# Side-chain changes in a minibinder against a HicA family toxin

Target, a type II toxin-antitoxin system HicA family toxin from Paracoccaceae: METNSRRLLKLLKEAGFEEVSSKGSHLKLRKGDRTVILPHPKKDLPLGTVRSIYQQAGLLQPPARKEMTCAITSPSFIRTGTAPSA

Starting minibinder, 92 residues: QDWIEELFNSDDAKDPEAAFAMLSPESARRIKRAVRRARSAEARIDAFIELLREFDDPADRYLLIILINYVRRRSGLGSDRYIARVREVFAQ

The two are predicted to dock like this:
Amino acid sequence: METNSRRLLKLLKEAGFEEVSSKGSHLKLRKGDRTVILPHPKKDLPLGTVRSIYQQAGLLQPPARKEMTCAITSPSFIRTGTAPSA
Amino acid sequence: QDWIEELFNSDDAKDPEAAFAMLSPESARRIKRAVRRARSAEARIDAFIELLREFDDPADRYLLIILINYVRRRSGLGSDRYIARVREVFAQ
């Protein structure tokens, strides 16, 4: 895993993330629905921070647990039957 | 798993205002409400860990861990019990 924030920023941009804002020593990047918070500049990011960044980017994210998947995938109100066509 | 402990030992928590400003609006509102209701640093961290269970966005989860660690450090609270609880959330 890449621990240099400048190199990690390049990797994220190559994966399609764009810088959308910054505050203090943190950059916020986005790609679709994914958001990545990157401490920058830092020559040596802590490994825990790097792992979190990879998870945020969807590079290491494990599958969701069944209970969370049930809550997310519930089709509770998508159709409703009251939505008129335009 | 050791990465959660490394987050708690990092200097990422130096700027809690920056971390808070980068949360999604909904997550920020929920955290602000928890801060207003908490009557101690321990109660605030407890509420933040419960919010961590509810957050789906890994970026908001990361930012919330930064805020947990900030409150812990400022109040002189040990990390071990909170690391274990946060580790449990990410095992879900």

The site on the target comprised a strand surface including Lys23, His26, Lys28, Thr35 and Ile37, a loop bearing Pro46, and a helical stretch from Leu47 to Gln56. All structures and outcomes here came from prediction rather than measurement, and real binding may differ. Each mutant was built from, and compared with, the best design so far, called the incumbent.

## Binder helices 1, 2 and 5 and their loops

Changing binder tryptophan 3 to glutamine and alanine 59 to lysine produced much looser predicted binding than the starting design. Trp3 had rested against target Arg51 and Ser52, and Ala59 against target Thr35. The mutant could not be placed reliably, perhaps because it lost a broad ring and forced a long, charged side chain into a small space.

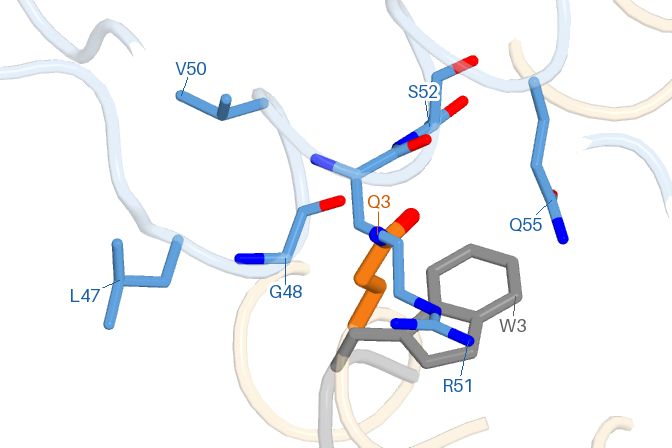
Tryptophan 3 to glutamine, overlaid on the earlier pose near target Arg51 and Ser52, with the old side chain gray, the new one orange and target residues blue. These views use one predicted model apiece and draw its polar contacts as dashes; the discussion ignores those that don't recur across predictions.

The predicted outcome of alanine 21 to isoleucine, alanine 59 to serine and tyrosine 62 to arginine was a large loss of binding. The alanines had touched target Lys23 and Thr35, while Tyr62 lay across target Ile37, Thr49 and Gln56. No dependable pose emerged. Arginine may have been a poor substitute for a ring over the nonpolar isoleucine.

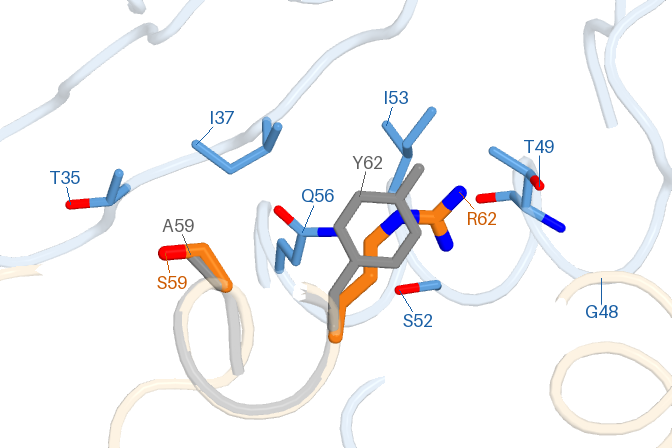
Tyrosine 62 to arginine and alanine 59 to serine, on the earlier pose beside target Thr35, Ile37 and Gln56.

Methionine 22 to phenylalanine, aspartate 56 to tryptophan and leucine 63 to tyrosine made modelled binding much weaker. Met22 had spanned the target strands from Ser22 to Lys28 and shared target Ile37 with Leu63, whereas Asp56 had no persistent contact. With the mutant's placement uncertain, none of the added rings could be singled out.

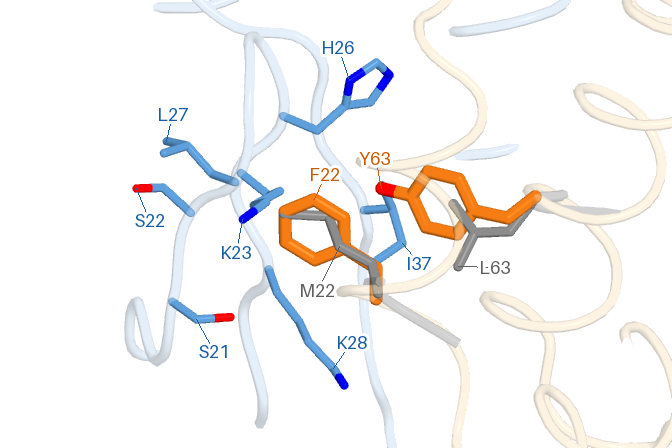
Methionine 22 to phenylalanine and leucine 63 to tyrosine, on the earlier pose near target His26, Lys28 and Ile37.

Leucine 7 to valine, aspartate 12 to glutamate and serine 40 to arginine, when placed in the incumbent, shifted predicted binding sharply for the worse. Leu7 had packed against target Thr49 and Asp12 had hydrogen-bonded to it, while Ser40 made no regular contact. The pose became uncertain, possibly because both partners of the threonine changed length.

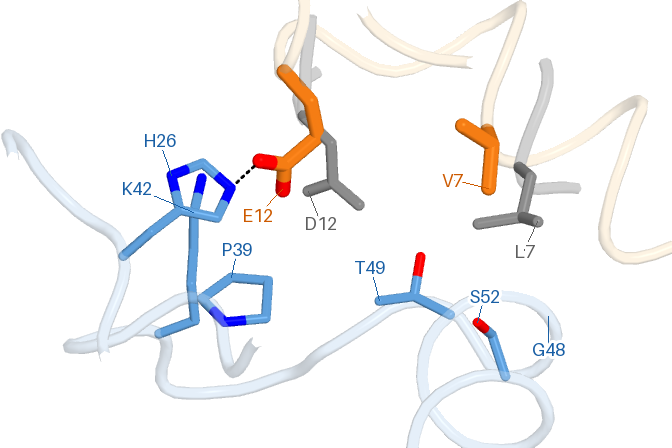
Aspartate 12 to glutamate and leucine 7 to valine, with target His26, Gly48 and Thr49.

Tryptophan 3 to threonine with proline 58 to asparagine was notable because it greatly impaired predicted binding. Small polar groups replaced the ring against target Arg51 and Ser52 and the proline against target Gln56. No clear arrangement resulted, consistent with a need for nonpolar cover along the target helix.

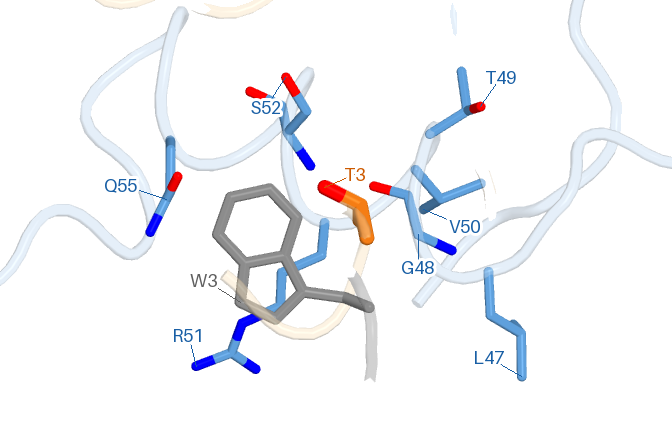
Tryptophan 3 to threonine, on the earlier pose beside target Arg51 and Ser52.

Glutamate 6 to phenylalanine, alanine 18 to glutamine and methionine 22 to glutamine produced far looser computed binding than the incumbent. Glu6 had hydrogen-bonded to the backbone of target Gly48, which a phenyl ring cannot do. The glutamines put polar groups where Ala18 and Met22 had met the target strands around Lys23. The complex was left poorly defined.

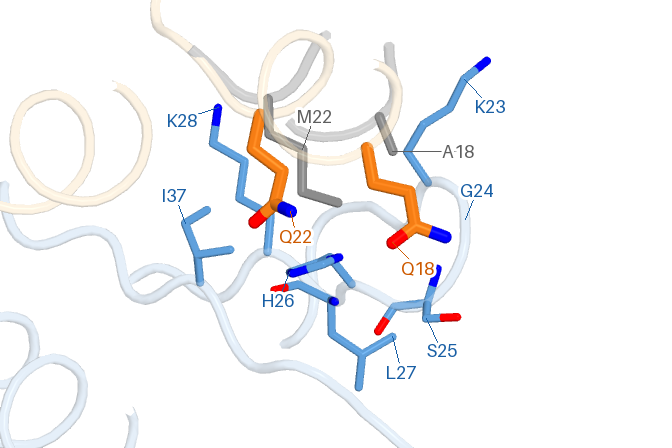
Methionine 22 and alanine 18 to glutamine, on the earlier pose near target Lys23, His26 and Ile37.

The outcome of alanine 21 to glycine and proline 58 to phenylalanine was a large predicted loss of binding, with no trustworthy pose. Glycine removed the methyl group beside target Lys23 and may have loosened binder helix 2. Phenylalanine was perhaps too bulky for the proline's place against target Gln56.

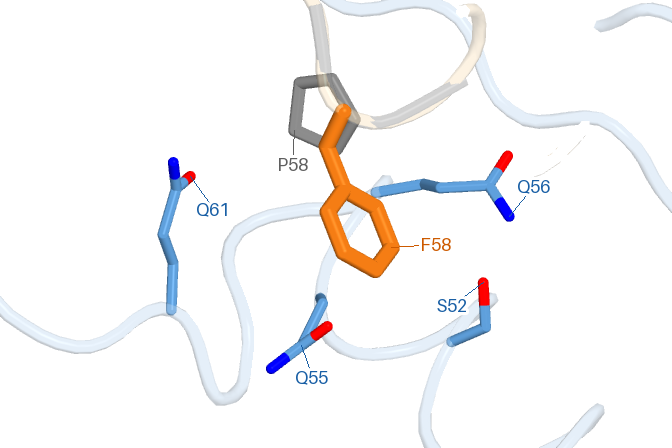
Proline 58 to phenylalanine, on the earlier pose by target Gln55 and Gln56.

Leucine 7 to serine and alanine 59 to leucine made predicted binding far weaker. The first shrank the side chain against target Thr49, and the second enlarged the one against target Thr35. A gap at one end and crowding at the other could explain why no settled pose was found.

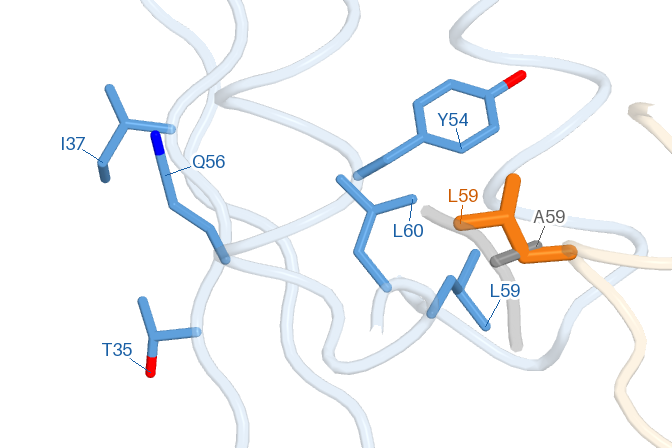
Alanine 59 to leucine, with target Thr35, Ile37 and Gln56.

Aspartate 12 to lysine, proline 58 to valine and arginine 61 to methionine, introduced into the incumbent, moved expected binding strongly downward. Lysine reversed the charge of the group bonded to target Thr49, and valine replaced the ring against target Gln56. Arg61 had made no lasting contact. The mutant docked unreliably, and the starting design remained the incumbent.

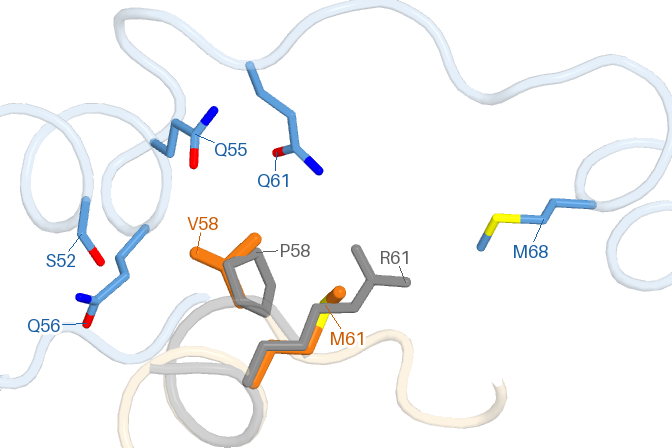
Proline 58 to valine and arginine 61 to methionine, on the earlier pose near target Gln55 and Gln56.

## Binder positions 6 and 22 and their surroundings

Glutamate 6 to aspartate with methionine 22 to phenylalanine was notable because it improved predicted binding. Phe22 kept the methionine's packing partners and reached target Ser21, although the backbone hydrogen bond to target Lys28 disappeared. The shorter Asp6 only grazed target Pro46, Leu47 and Gly48. Binder Ala18 gained contact with target His26, and Trp3 lost target Ser52.

A flat ring plausibly suited the strand surface, though neither change was tested alone. Its acceptance here suggested that the earlier Phe22 mutant had suffered from its changes at 56 or 63. Both Asp6 and Phe22 were carried forward.

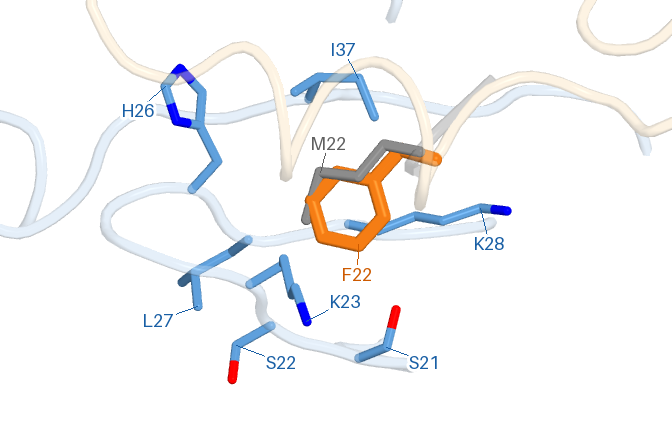
Methionine 22 to phenylalanine, among target Ser21, Lys23, His26, Lys28 and Ile37.

Alanine 18 to leucine and phenylalanine 22 to serine produced much looser predicted binding than the new incumbent. Ala18 had sat against target His26, where leucine may not have fitted, and serine could cover little of the strand surface that Phe22 had occupied. No convincing pose remained.

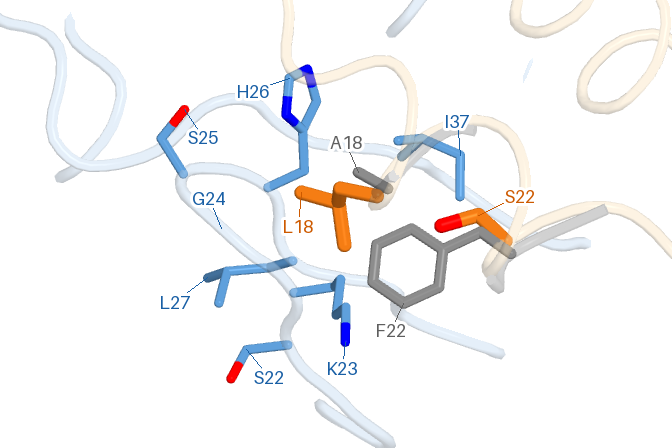
Phenylalanine 22 to serine and alanine 18 to leucine, on the earlier pose near target Lys23, His26 and Ile37.

The computed outcome of aspartate 6 to serine and aspartate 15 to threonine was a large loss of binding. Asp6 had lain lightly against target Pro46 to Gly48, and Asp15 had hydrogen-bonded to the backbone of target Ser25. The pose was unresolved, perhaps because carboxylates served these backbone edges better than short hydroxyl groups.

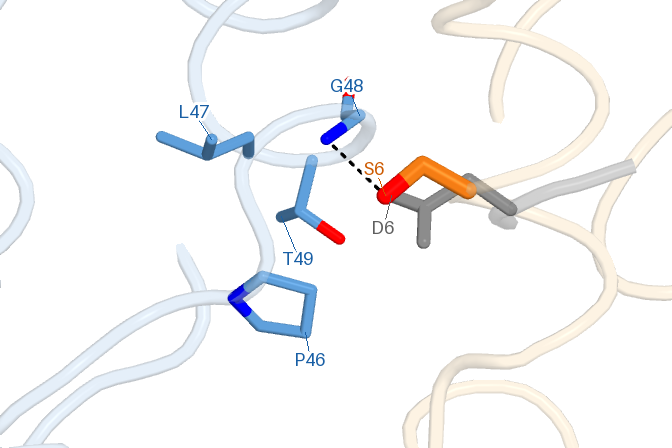
Aspartate 6 to serine, beside target Pro46, Leu47 and Gly48.

Phenylalanine 22 to serine and leucine 63 to glutamate made modelled binding much weaker. Both original side chains had covered target Ile37. The mutant lacked a reliable placement, plausibly because a hydroxyl group and a charge were poor partners for that nonpolar patch.

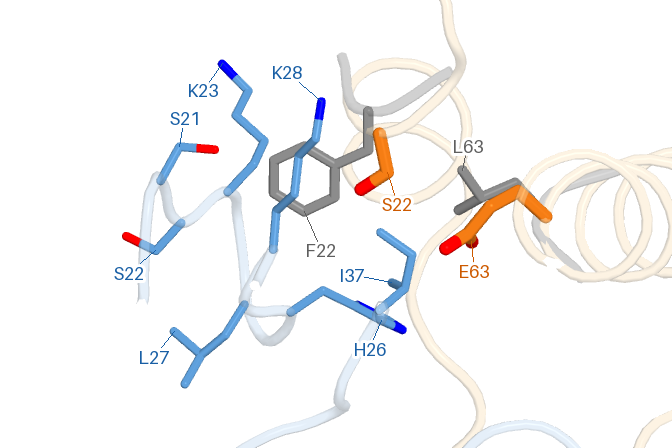
Phenylalanine 22 to serine and leucine 63 to glutamate, on the earlier pose around target His26 and Ile37.

## The loop after binder helix 1 and the periphery

Lysine 14 to methionine and alanine 21 to serine, when placed in the incumbent, shifted predicted binding very favorably. Lys14 had made no steady contact, whereas Met14 packed against target His26. Ser21 only brushed target Lys23 and Lys28, where alanine had packed against Lys23.

Binder Asp12 moved its hydrogen bond from target Thr49 to His26, and Ala18 lost its contact with that histidine. Phe22 gave up target Ser21 but restored the backbone bond to Lys28, and Trp3 regained target Ser52. Enclosing the histidine between a nonpolar side chain and an acid may have driven the gain, though the serine's share was unknown. Both changes were kept.

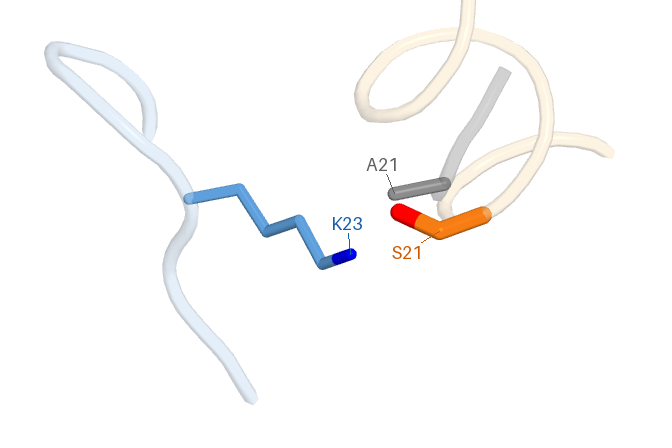
Alanine 21 to serine, next to target Lys23.

Glutamine 1 to proline, glutamate 42 to arginine and glycine 78 to serine deserved attention because together they improved predicted binding. None of these binder positions held a steady contact before or after, so the contacts did not explain the result. This mutant became the incumbent.

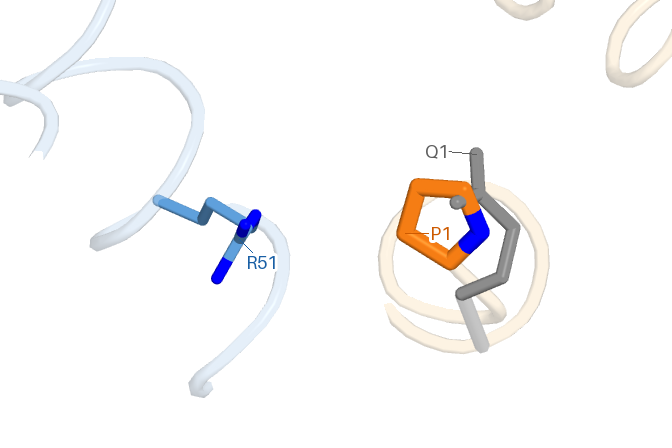
Glutamine 1 to proline, with target Arg51.

Aspartate 12 to phenylalanine and isoleucine 66 to glutamate produced looser predicted binding than the incumbent. Phe12 packed against target His26, Pro39, Lys42 and Pro46, but the hydrogen bond to His26 was gone, and binder Ser10 lost target Pro46. Position 66 had no consistent contact in either form. Wider packing apparently did not repay the lost bond, although a charge at 66 may also have disturbed the binder.

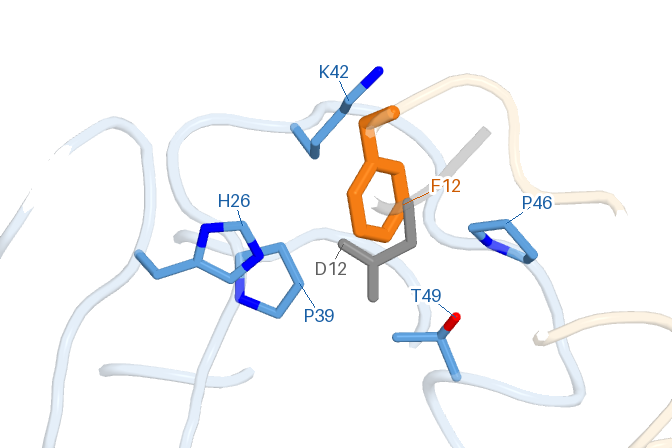
Aspartate 12 to phenylalanine, among target His26, Pro39, Lys42 and Pro46.

## Binder helix 5 and the surface around target Ile37

The predicted outcome of alanine 59 to asparagine and tyrosine 62 to glutamate was a large loss of binding. Ala59 had fitted against target Thr35 and Gln56, and Tyr62 against target Ile37 and Gln56. No credible pose was obtained, suggesting again that this surface preferred a small residue beside a ring.

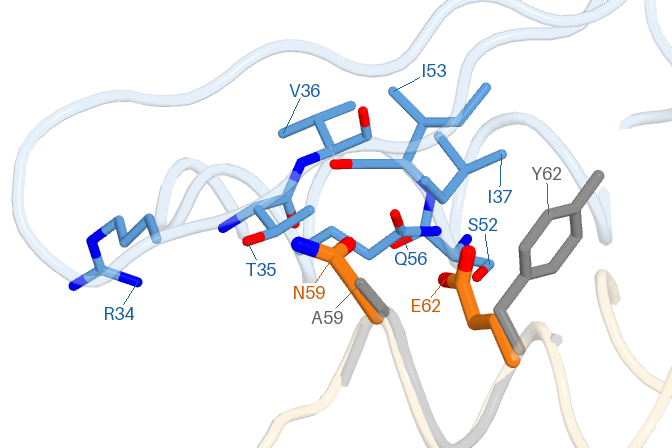
Tyrosine 62 to glutamate and alanine 59 to asparagine, on the earlier pose near target Thr35, Ile37 and Gln56.

Proline 58 to methionine and leucine 63 to lysine made expected binding far weaker and left the pose in doubt. Pro58 had nestled against target Gln55 and Gln56, and Leu63 against target Ile37. A flexible chain in place of the compact ring, or a charge beside the isoleucine, could each have been responsible.

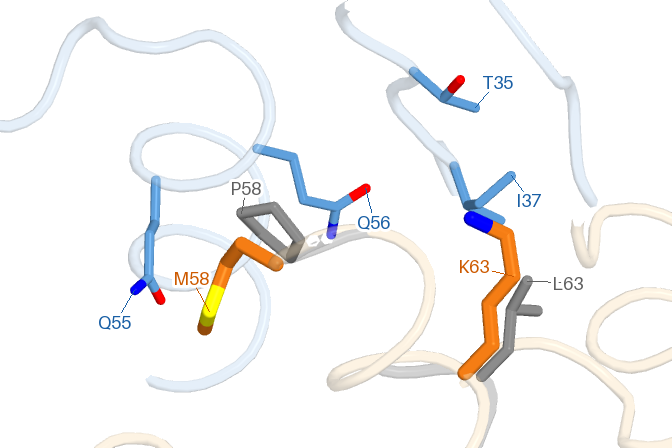
Proline 58 to methionine and leucine 63 to lysine, on the earlier pose by target Ile37, Gln55 and Gln56.

Aspartate 12 to methionine and tyrosine 62 to phenylalanine, placed in the incumbent, shifted predicted binding very unfavorably. Met12 lay against target Pro39, Pro46 and Thr49 instead of bonding to His26. Phe62 retained target Ile37 and Gln56 and added Ser52. The lost hydrogen bond was a likely cost, but the missing tyrosine hydroxyl may also have mattered.

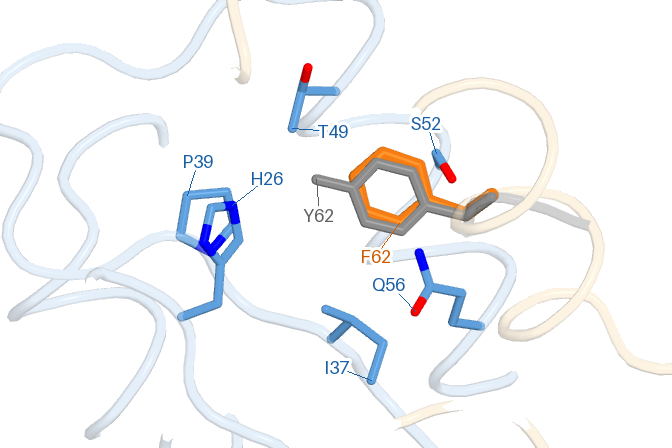
Tyrosine 62 to phenylalanine, with target Ile37, Ser52 and Gln56.

## The complex and the target's preferences

The best design overall carried Pro1, Asp6, Met14, Ser21, Phe22, Arg42 and Ser78. Its interface was modelled with confidence, and its predicted binding was far better than that of the starting design.

Final sequence: PDWIEDLFNSDDAMDPEAAFSFLSPESARRIKRAVRRARSARARIDAFIELLREFDDPADRYLLIILINYVRRRSGLSSDRYIARVREVFAQ

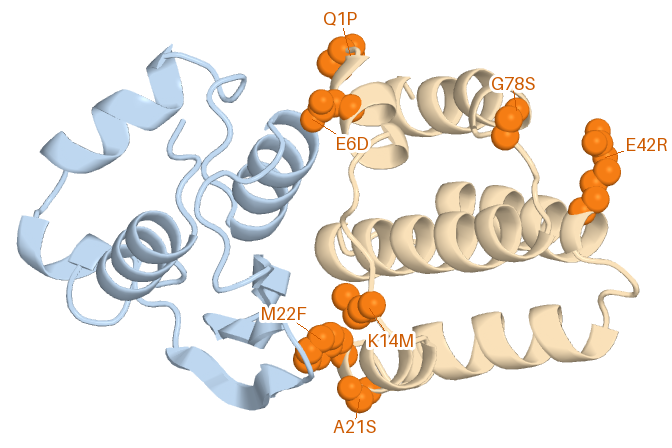
The whole final complex, with the target pale blue, the binder pale orange and side chains that differ from the start as orange spheres.

Because changes always came in groups, preferences at single positions remained inferences. On the target strands, the predictions favored a large nonpolar side chain at binder position 22, with phenylalanine covering target Lys23, His26, Lys28 and Ile37, and a small alanine at 18. Target His26 was best served by binder Met14 for packing and Asp12 for hydrogen bonding.

Along the target helix, they favored binder Trp3 against Arg51 and Ser52, Leu7 against Gly48 and Thr49, and Asp6, which in the final model bonded to the backbone of Leu47 and Gly48. Around target Thr35, Ile37 and Gln56, they favored compact Pro58 and Ala59 alongside Tyr62 and Leu63.

The predictions argued against small or polar replacements at binder positions 3, 7 and 22, added bulk at 18, 58 and 59, charges at 62 and 63, and trading the hydrogen bond of Asp12 for nonpolar packing.